Engineer: The site on this PE domain-containing protein mixes greasy side chains with charged ones and exposed loop backbone. How does a minibinder cover the former while satisfying the polar groups?

The target sequence is MAEPHITLDPNSLNPVEEKLRGPLEDQLSSALQAATVKIEQGYAGESVEQVTTMLLEQSKAGLHPDIAAGFNPDHEQLRHVAETIVDRA

The 69-residue starting binder is NEELEEGNGPGSLKALLKRTYRLAKKYRPYVKEMKRAVKKAGGKASEKEKRFVNLLEDSVEIVEEAENN

Co-folded model of the target and the binder:
């Protein structure tokens, strides 16, 4: 099973920011992966658009509020994860 | 493996990294205590709390090194 991962574009990062990128990616990826599993297990026929919204909301619910407030993954890539969930159901 | 990029706007990469830096500085005096509390709670600790402590553990060392060098 392919697990979704958040990547942060490293362009123009100073050295401290570059070192912090990994821990932040791990945090965001962990939250998205947990949301994916939960939605897959509870899938009840929601549309791709509904699952896309659920993925974002559930990911944010698993993050510290200050991190969640800034978490805005690319919508079309998030929709692709949602399509995979719906297709597997 | 599926990879998603962080988008533009208020959730930009720089903004998230700045927030991470500030949180690491704010919680630096408490990280060891927070880790012990999560370990003691075990399965009762929420995924949110576990993730945050993990982020802090990794980030505090980076911030301390940057400030001391």
């Amino acid at each position: 099973m392919a697990e979704p991962h958040i990547t942060l574009d490293p362009n123009s990062l100073n050295p401290v920011e570059e070192k912090l990128r990994g821990p932040l990616e791990d945090q965001l990826s962990s939250a998205l992966q947990a949301a994916t599993v939960k939605i897959e297990q509870g899938y009840a026929g929601e549309s791709v658009e509904q699952v896309t919204t659920m993925l974002l909301e559930q990911s944010k619910a698993g993050l510290h509020p200050d991190i969640a407030a800034g978490f805005n993954p690319d919508h079309e890539q998030l929709r692709h994860v949602a399509e995979t969930i719906v297709d597997r159901a | 493996n599926e990879e998603l990029e962080e988008g533009n706007g208020p959730g930009s990469l720089k903004a998230l990294l700045k927030r991470t830096y500030r949180l690491a500085k704010k919680y630096r005096p408490y990280v060891k205590e927070m880790k012990r509390a999560v370990k003691k709670a075990g399965g009762k600790a929420s995924e949110k709390e576990k993730r945050f402590v993990n982020l802090l553990e990794d980030s505090v060392e980076i911030v301390e090194e940057a400030e001391n060098n």

Analyst: It lays an N-terminal loop along the target's backbone and sets helices 1 and 3 against a largely helical surface. All structures and binding changes here are computed, not measured. Each step makes substitutions in the parent sequence, the best binder so far, and is compared with it.

Engineer: What's the binding verdict on L55R, in helix 3?

Analyst: Indifferent: no real change is predicted, so it is dropped. Arginine keeps leucine's contacts with target P23 and Q27 and reaches D26, but forms no salt bridge.

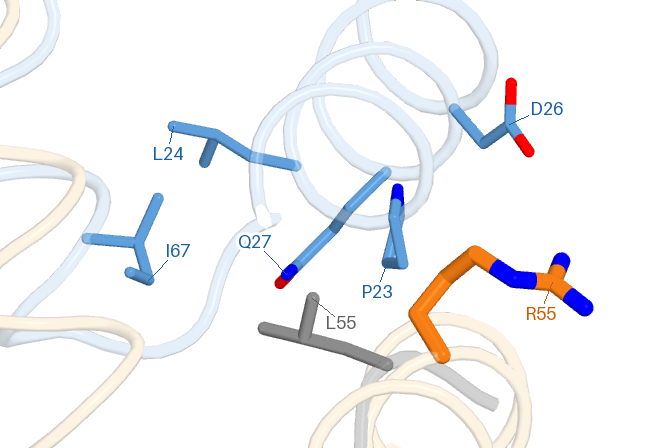
L55R near target P23, D26 and Q27, with the old side chain gray, the new orange and target residues blue. Dashes in these pictures mark polar contacts in a single prediction; only those that persist from model to model count as bonds in the text.

Engineer: Could you help me understand how E3N/L55F affects recognition?

Analyst: Predicted recognition improves, making this the parent sequence. Loop position 3 only grazes the target either way. F55 meets the same target P23 and Q27, perhaps covering them better with its ring, though neither substitution is isolated.

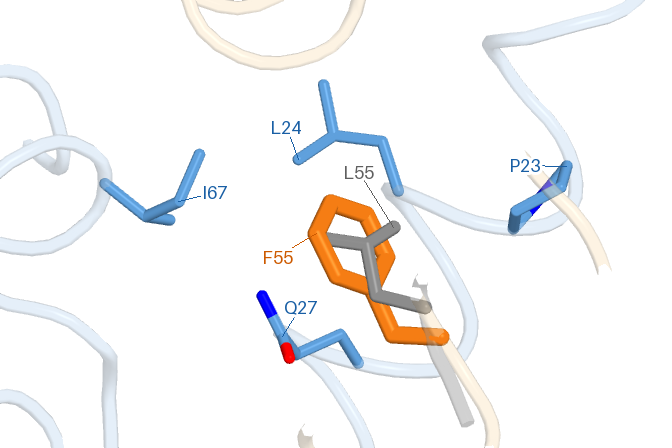
L55F beside target P23, L24 and Q27.

Engineer: Does L4A/L13Y/L17I/K48R weaken or strengthen binding?

Analyst: Neither; the prediction is steady, and the parent sequence stays. Alanine gives up binder L4's backbone hydrogen bonds and its niche among target L32, Q77, L78 and V81. The other three keep some of their contacts. The contacts don't explain why that loss is tolerated.

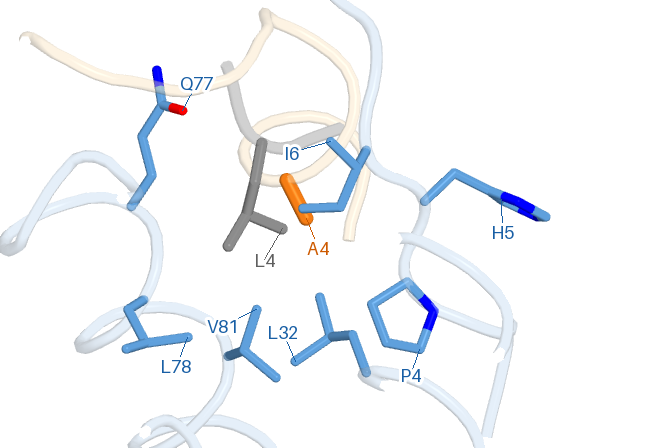
L4A facing target L32, Q77, L78 and V81.

Engineer: Is the interaction likely to be reinforced by E5S?

Analyst: No, it is predicted to be left as is, and isn't kept. This loop residue trades backbone hydrogen bonds with target D74 and Q77 for a side-chain bond to Q77, plausibly an even exchange.

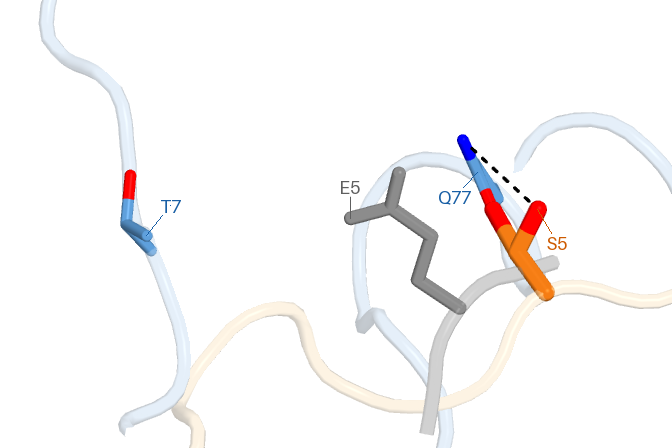
E5S near target T7 and Q77.

Engineer: Tell me whether L13V, in helix 1, affects binding.

Analyst: It seems to: predicted binding improves, and it carries forward. Leucine touches target L8, D9 and L13, valine only L8. A shorter side chain may let the helix sit more comfortably, although the contacts alone don't explain the gain.

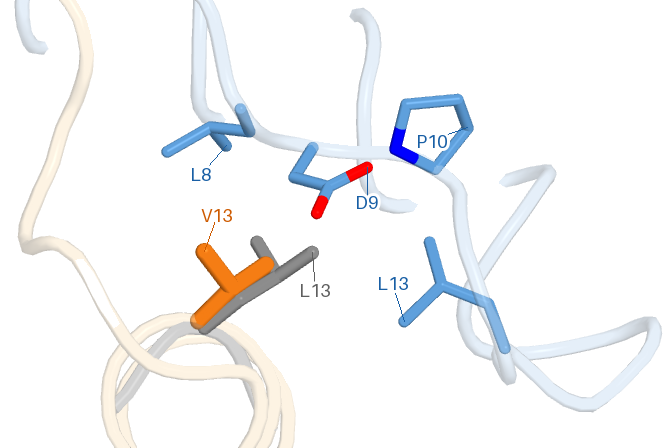
L13V beside target L8, D9 and L13.

Engineer: Classify the effect of N1D/L17K/F52N/A66F on binding.

Analyst: Sharply decreased in the prediction, so it is rejected. Binder L17 lies against target L13, E17, L20 and L24; lysine loses L13 and L20, and binder K14's salt bridge to target E17 disappears. N52 adds hydrogen bonds, to no net benefit. Charge in a greasy patch is a plausible cause, but four substitutions share the blame.

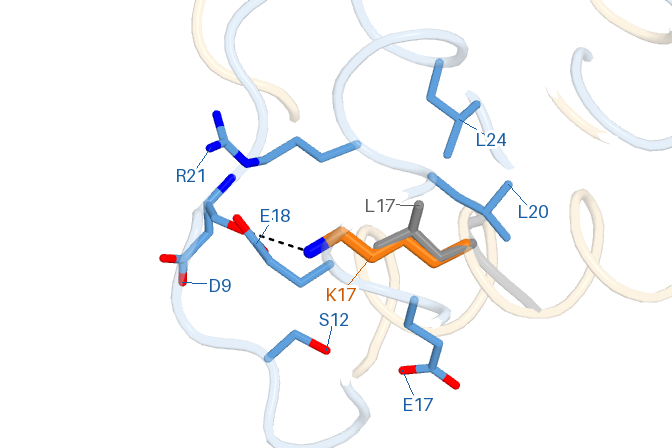
L17K among target D9, E17, L20 and L24.

Engineer: What's the verdict on E2N/L17N/K48V/S59M?

Analyst: Very unfavorable: far weaker binding is predicted, and it is discarded. No reliable bound arrangement emerges, so new contacts can't be read. Replacing the binder's hydrophobic L17 is one suspect; replacing K48, which bonds to target A61's backbone, is another.

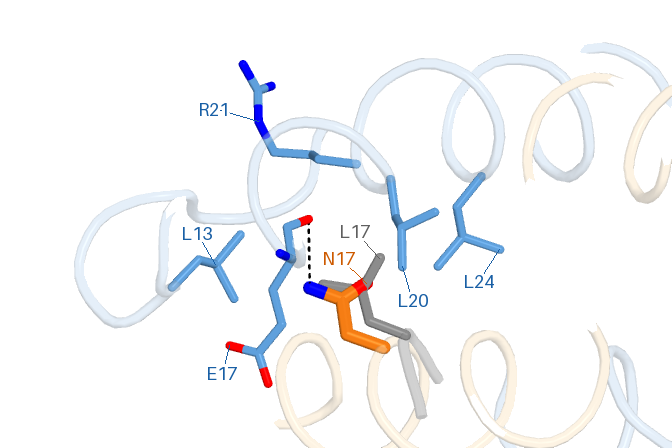
L17N with target L13, E17, L20 and L24.

Engineer: I wonder what L4Q does to recognition.

Analyst: Predicted recognition suffers, so leucine stays. Glutamine leaves the niche, merely brushing target H5 and V81, and the backbone bonds to H5 and T7 go. Its amide probably suits that greasy spot poorly, though alanine's earlier tolerance, alongside other substitutions, suggests lost packing isn't the whole story.

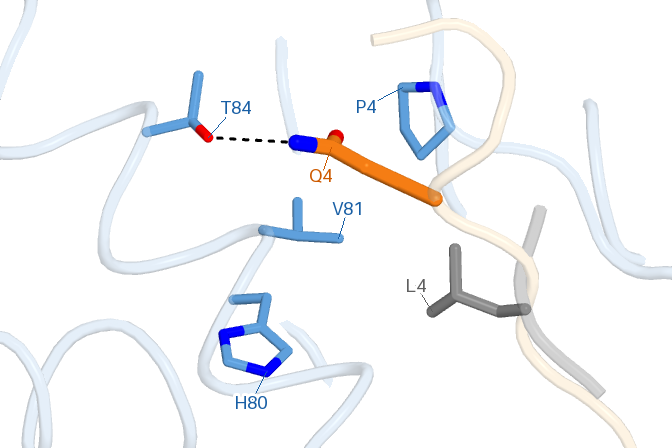
L4Q near target H80 and V81, with the old binder overlaid on the new pose.

Engineer: Does N8P strengthen or weaken binding?

Analyst: Neither; modelled binding holds steady, and it isn't adopted. Asparagine skims target D74 and proline skims N72, so this loop position appears peripheral.

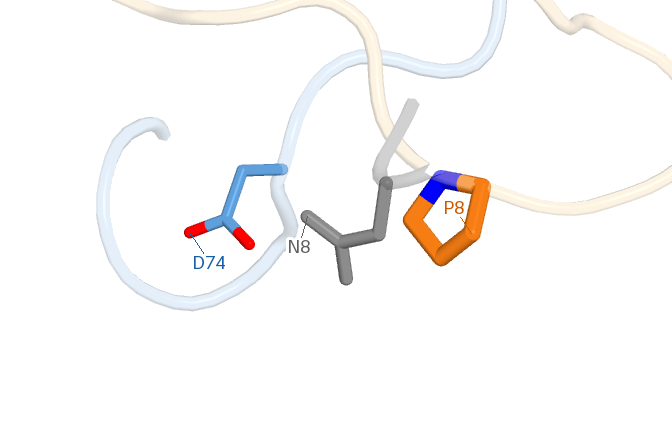
N8P near target D74.

Engineer: Is E2P/E6L likely to reinforce the interaction?

Analyst: No, it is predicted to stay level, and the parent sequence stands. Yet the loop slides: binder L6 leaves glutamate's place by target L8 and F71 and takes over L4's niche and backbone bonds, while P2 loses its bond to target H5. One leucine apparently stands in for another.

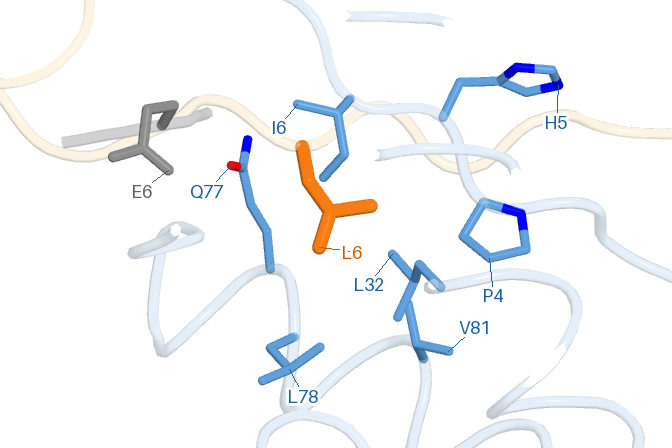
E6L by target L32, L78 and V81, with the old binder overlaid on the new pose.

Engineer: Tell me whether L4A/E5I affects binding.

Analyst: It doesn't appear to in the prediction, and it is set aside. The loop slips again: binder I5 inherits the backbone bonds to target H5 and T7 and contacts I6, Q77 and V81, possibly compensating for the missing leucine.

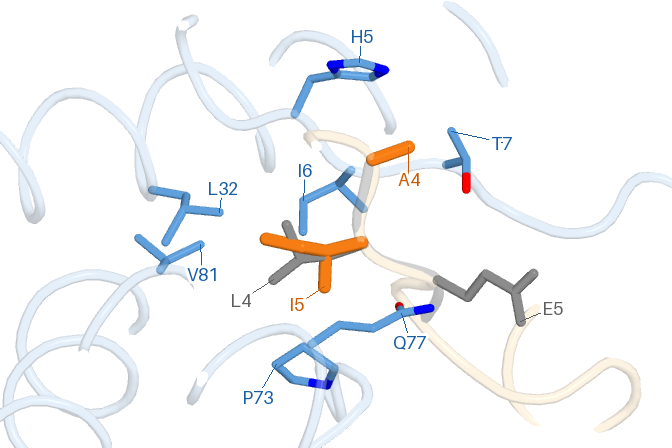
E5I and L4A near target H5, I6, T7 and V81.

Engineer: How would you classify L4F/L16Q/L17Q/L23M?

Analyst: Predicted binding is greatly decreased, so none is kept. F4 still occupies the niche. In helix 1, Q16 loses target I67, Q17 loses L20 and L24, and M23 loses H64; binder K14's salt bridge also goes. Making this hydrophobic face polar may be the cost, though nothing is isolated.

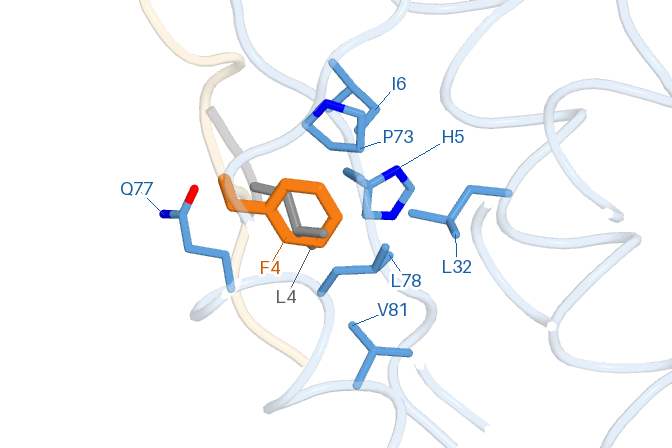
L4F among target I6, L32, P73 and V81.

Engineer: What's the binding verdict on E2P/E5S/E6L/N8P?

Analyst: Favorable: stronger binding is predicted, and it becomes the parent sequence, although these substitutions made no difference in earlier steps. This time binder L4 keeps its niche and L6 rests on target L8 and F71, giving up glutamate's hydrogen bonds. S5 retains the backbone bonds and adds one to target Q77. The prolines may steady this alignment, but credit belongs to the set.

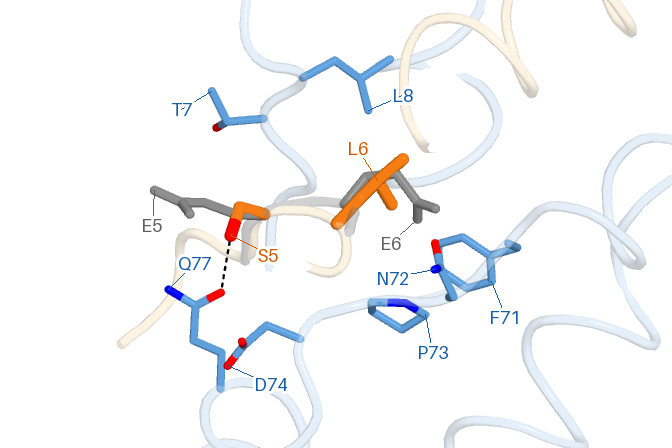
E6L and E5S beside target L8, F71, D74 and Q77.

Engineer: Help me understand the effect of R19M/E65M on recognition.

Analyst: Predicted recognition looks essentially the same, so both are dropped. M19 replaces a hydrogen bond to target D66's backbone with simple packing, and position 65 loses only a glancing contact with target K19. Neither charge seems essential.

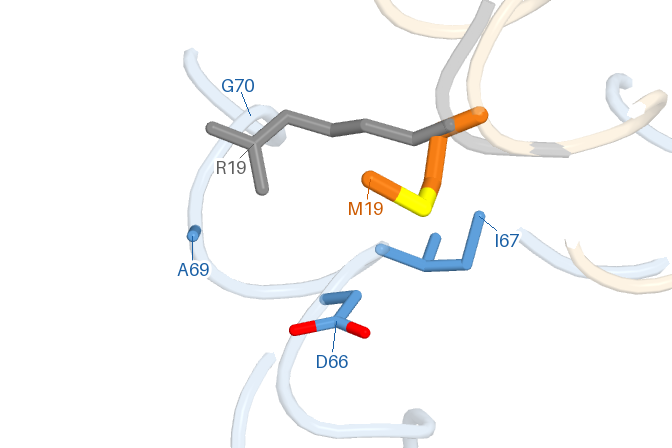
R19M near target D66 and I67.

Engineer: Does L4E/S5E/L6E/V13L weaken or strengthen binding?

Analyst: It weakens predicted binding greatly and is rejected. None of the three glutamates holds a stable contact, L13 loses valine's contact with target L8, and the binder shifts. The start already has E5, E6 and L13, which casts suspicion on charge at position 4, without isolating it.

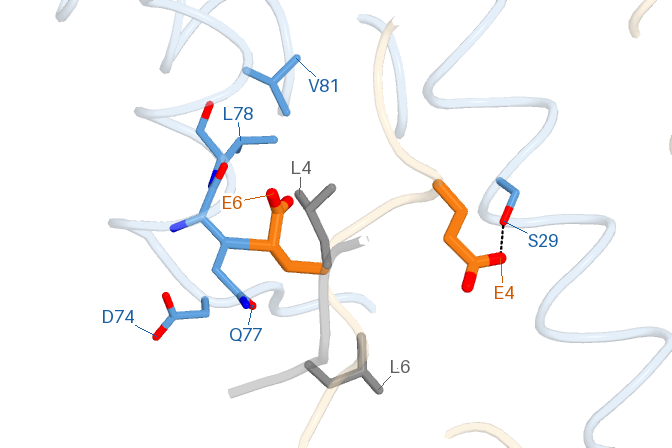
L4E and L6E near target D74, L78 and V81, with the old binder overlaid on the new pose.

Engineer: Is the interaction likely to be reinforced by P2V/K14R?

Analyst: No, the prediction leaves it as is, and neither is retained. Valine preserves the backbone bond to target H5, and arginine preserves both the salt bridge to target E17 and the bond to S12's backbone.

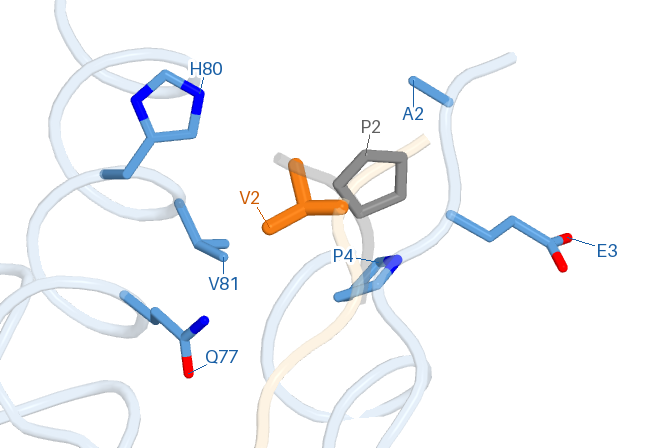
P2V near target A2, E3 and P4.

Engineer: Tell me whether L6N/V13L/I62Q/V63I affects binding.

Analyst: It seems to: predicted binding weakens, so the parent sequence stays. N6 gains hydrogen bonds but loses target F71, and Q62 loses target L20, which I63 now touches. Position 13 regains its starting contacts, undoing a substitution that helped on its own, which may account for part of the decline.

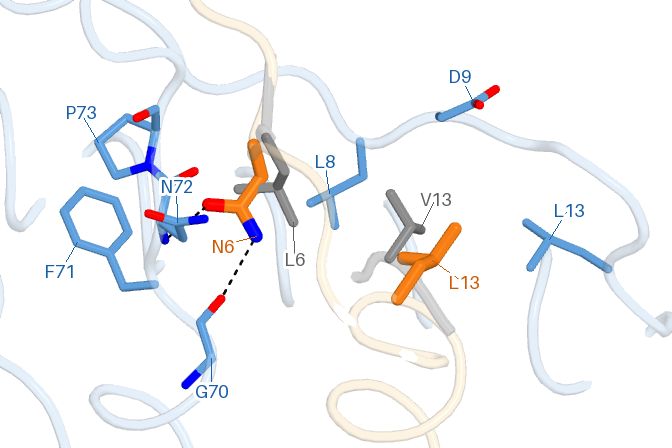
L6N and V13L near target L8, D9, F71 and N72.

Engineer: Which design is best overall?

Analyst: The one carrying E2P/E3N/E5S/E6L/N8P/L13V/L55F. It is predicted to bind far better than the start, with a confidently modelled interface.

Its sequence is NPNLSLGPGPGSVKALLKRTYRLAKKYRPYVKEMKRAVKKAGGKASEKEKRFVNFLEDSVEIVEEAENN

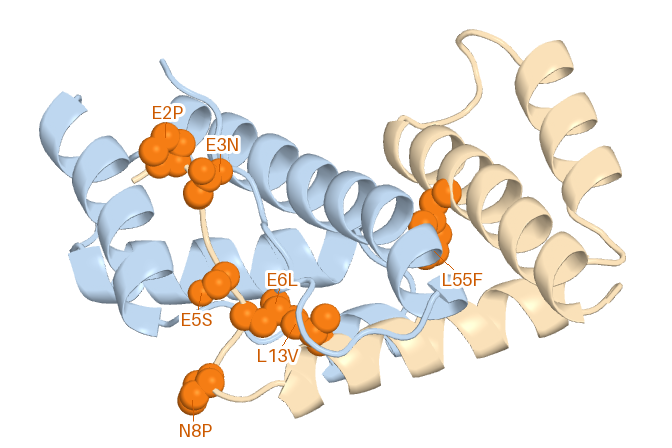
The final complex, with the target pale blue, the binder pale orange and side chains that differ from the start as orange spheres.

Engineer: So what does this target want from a binder?

Analyst: The predictions favor a loop that pairs with the backbone of target H5, T7, N72 and D74 and places a hydrophobic side chain, here L4, toward target L32, L78 and V81. Binder S5 and L6 help as a set with P2 and P8.

On helix 1, they favor compact valine at 13, a positive charge at 14 facing target E17, and hydrophobic residues at 16, 17 and 23 covering target L20, L24 and I67. On helix 3, F55 and I62 cover the surface around target P23, though their individual contributions are uncertain.

They disfavor glutamine at 4 and combinations that put charge there or polar residues at 17. Extra hydrogen bonds do not rescue the designs that give up this hydrophobic packing.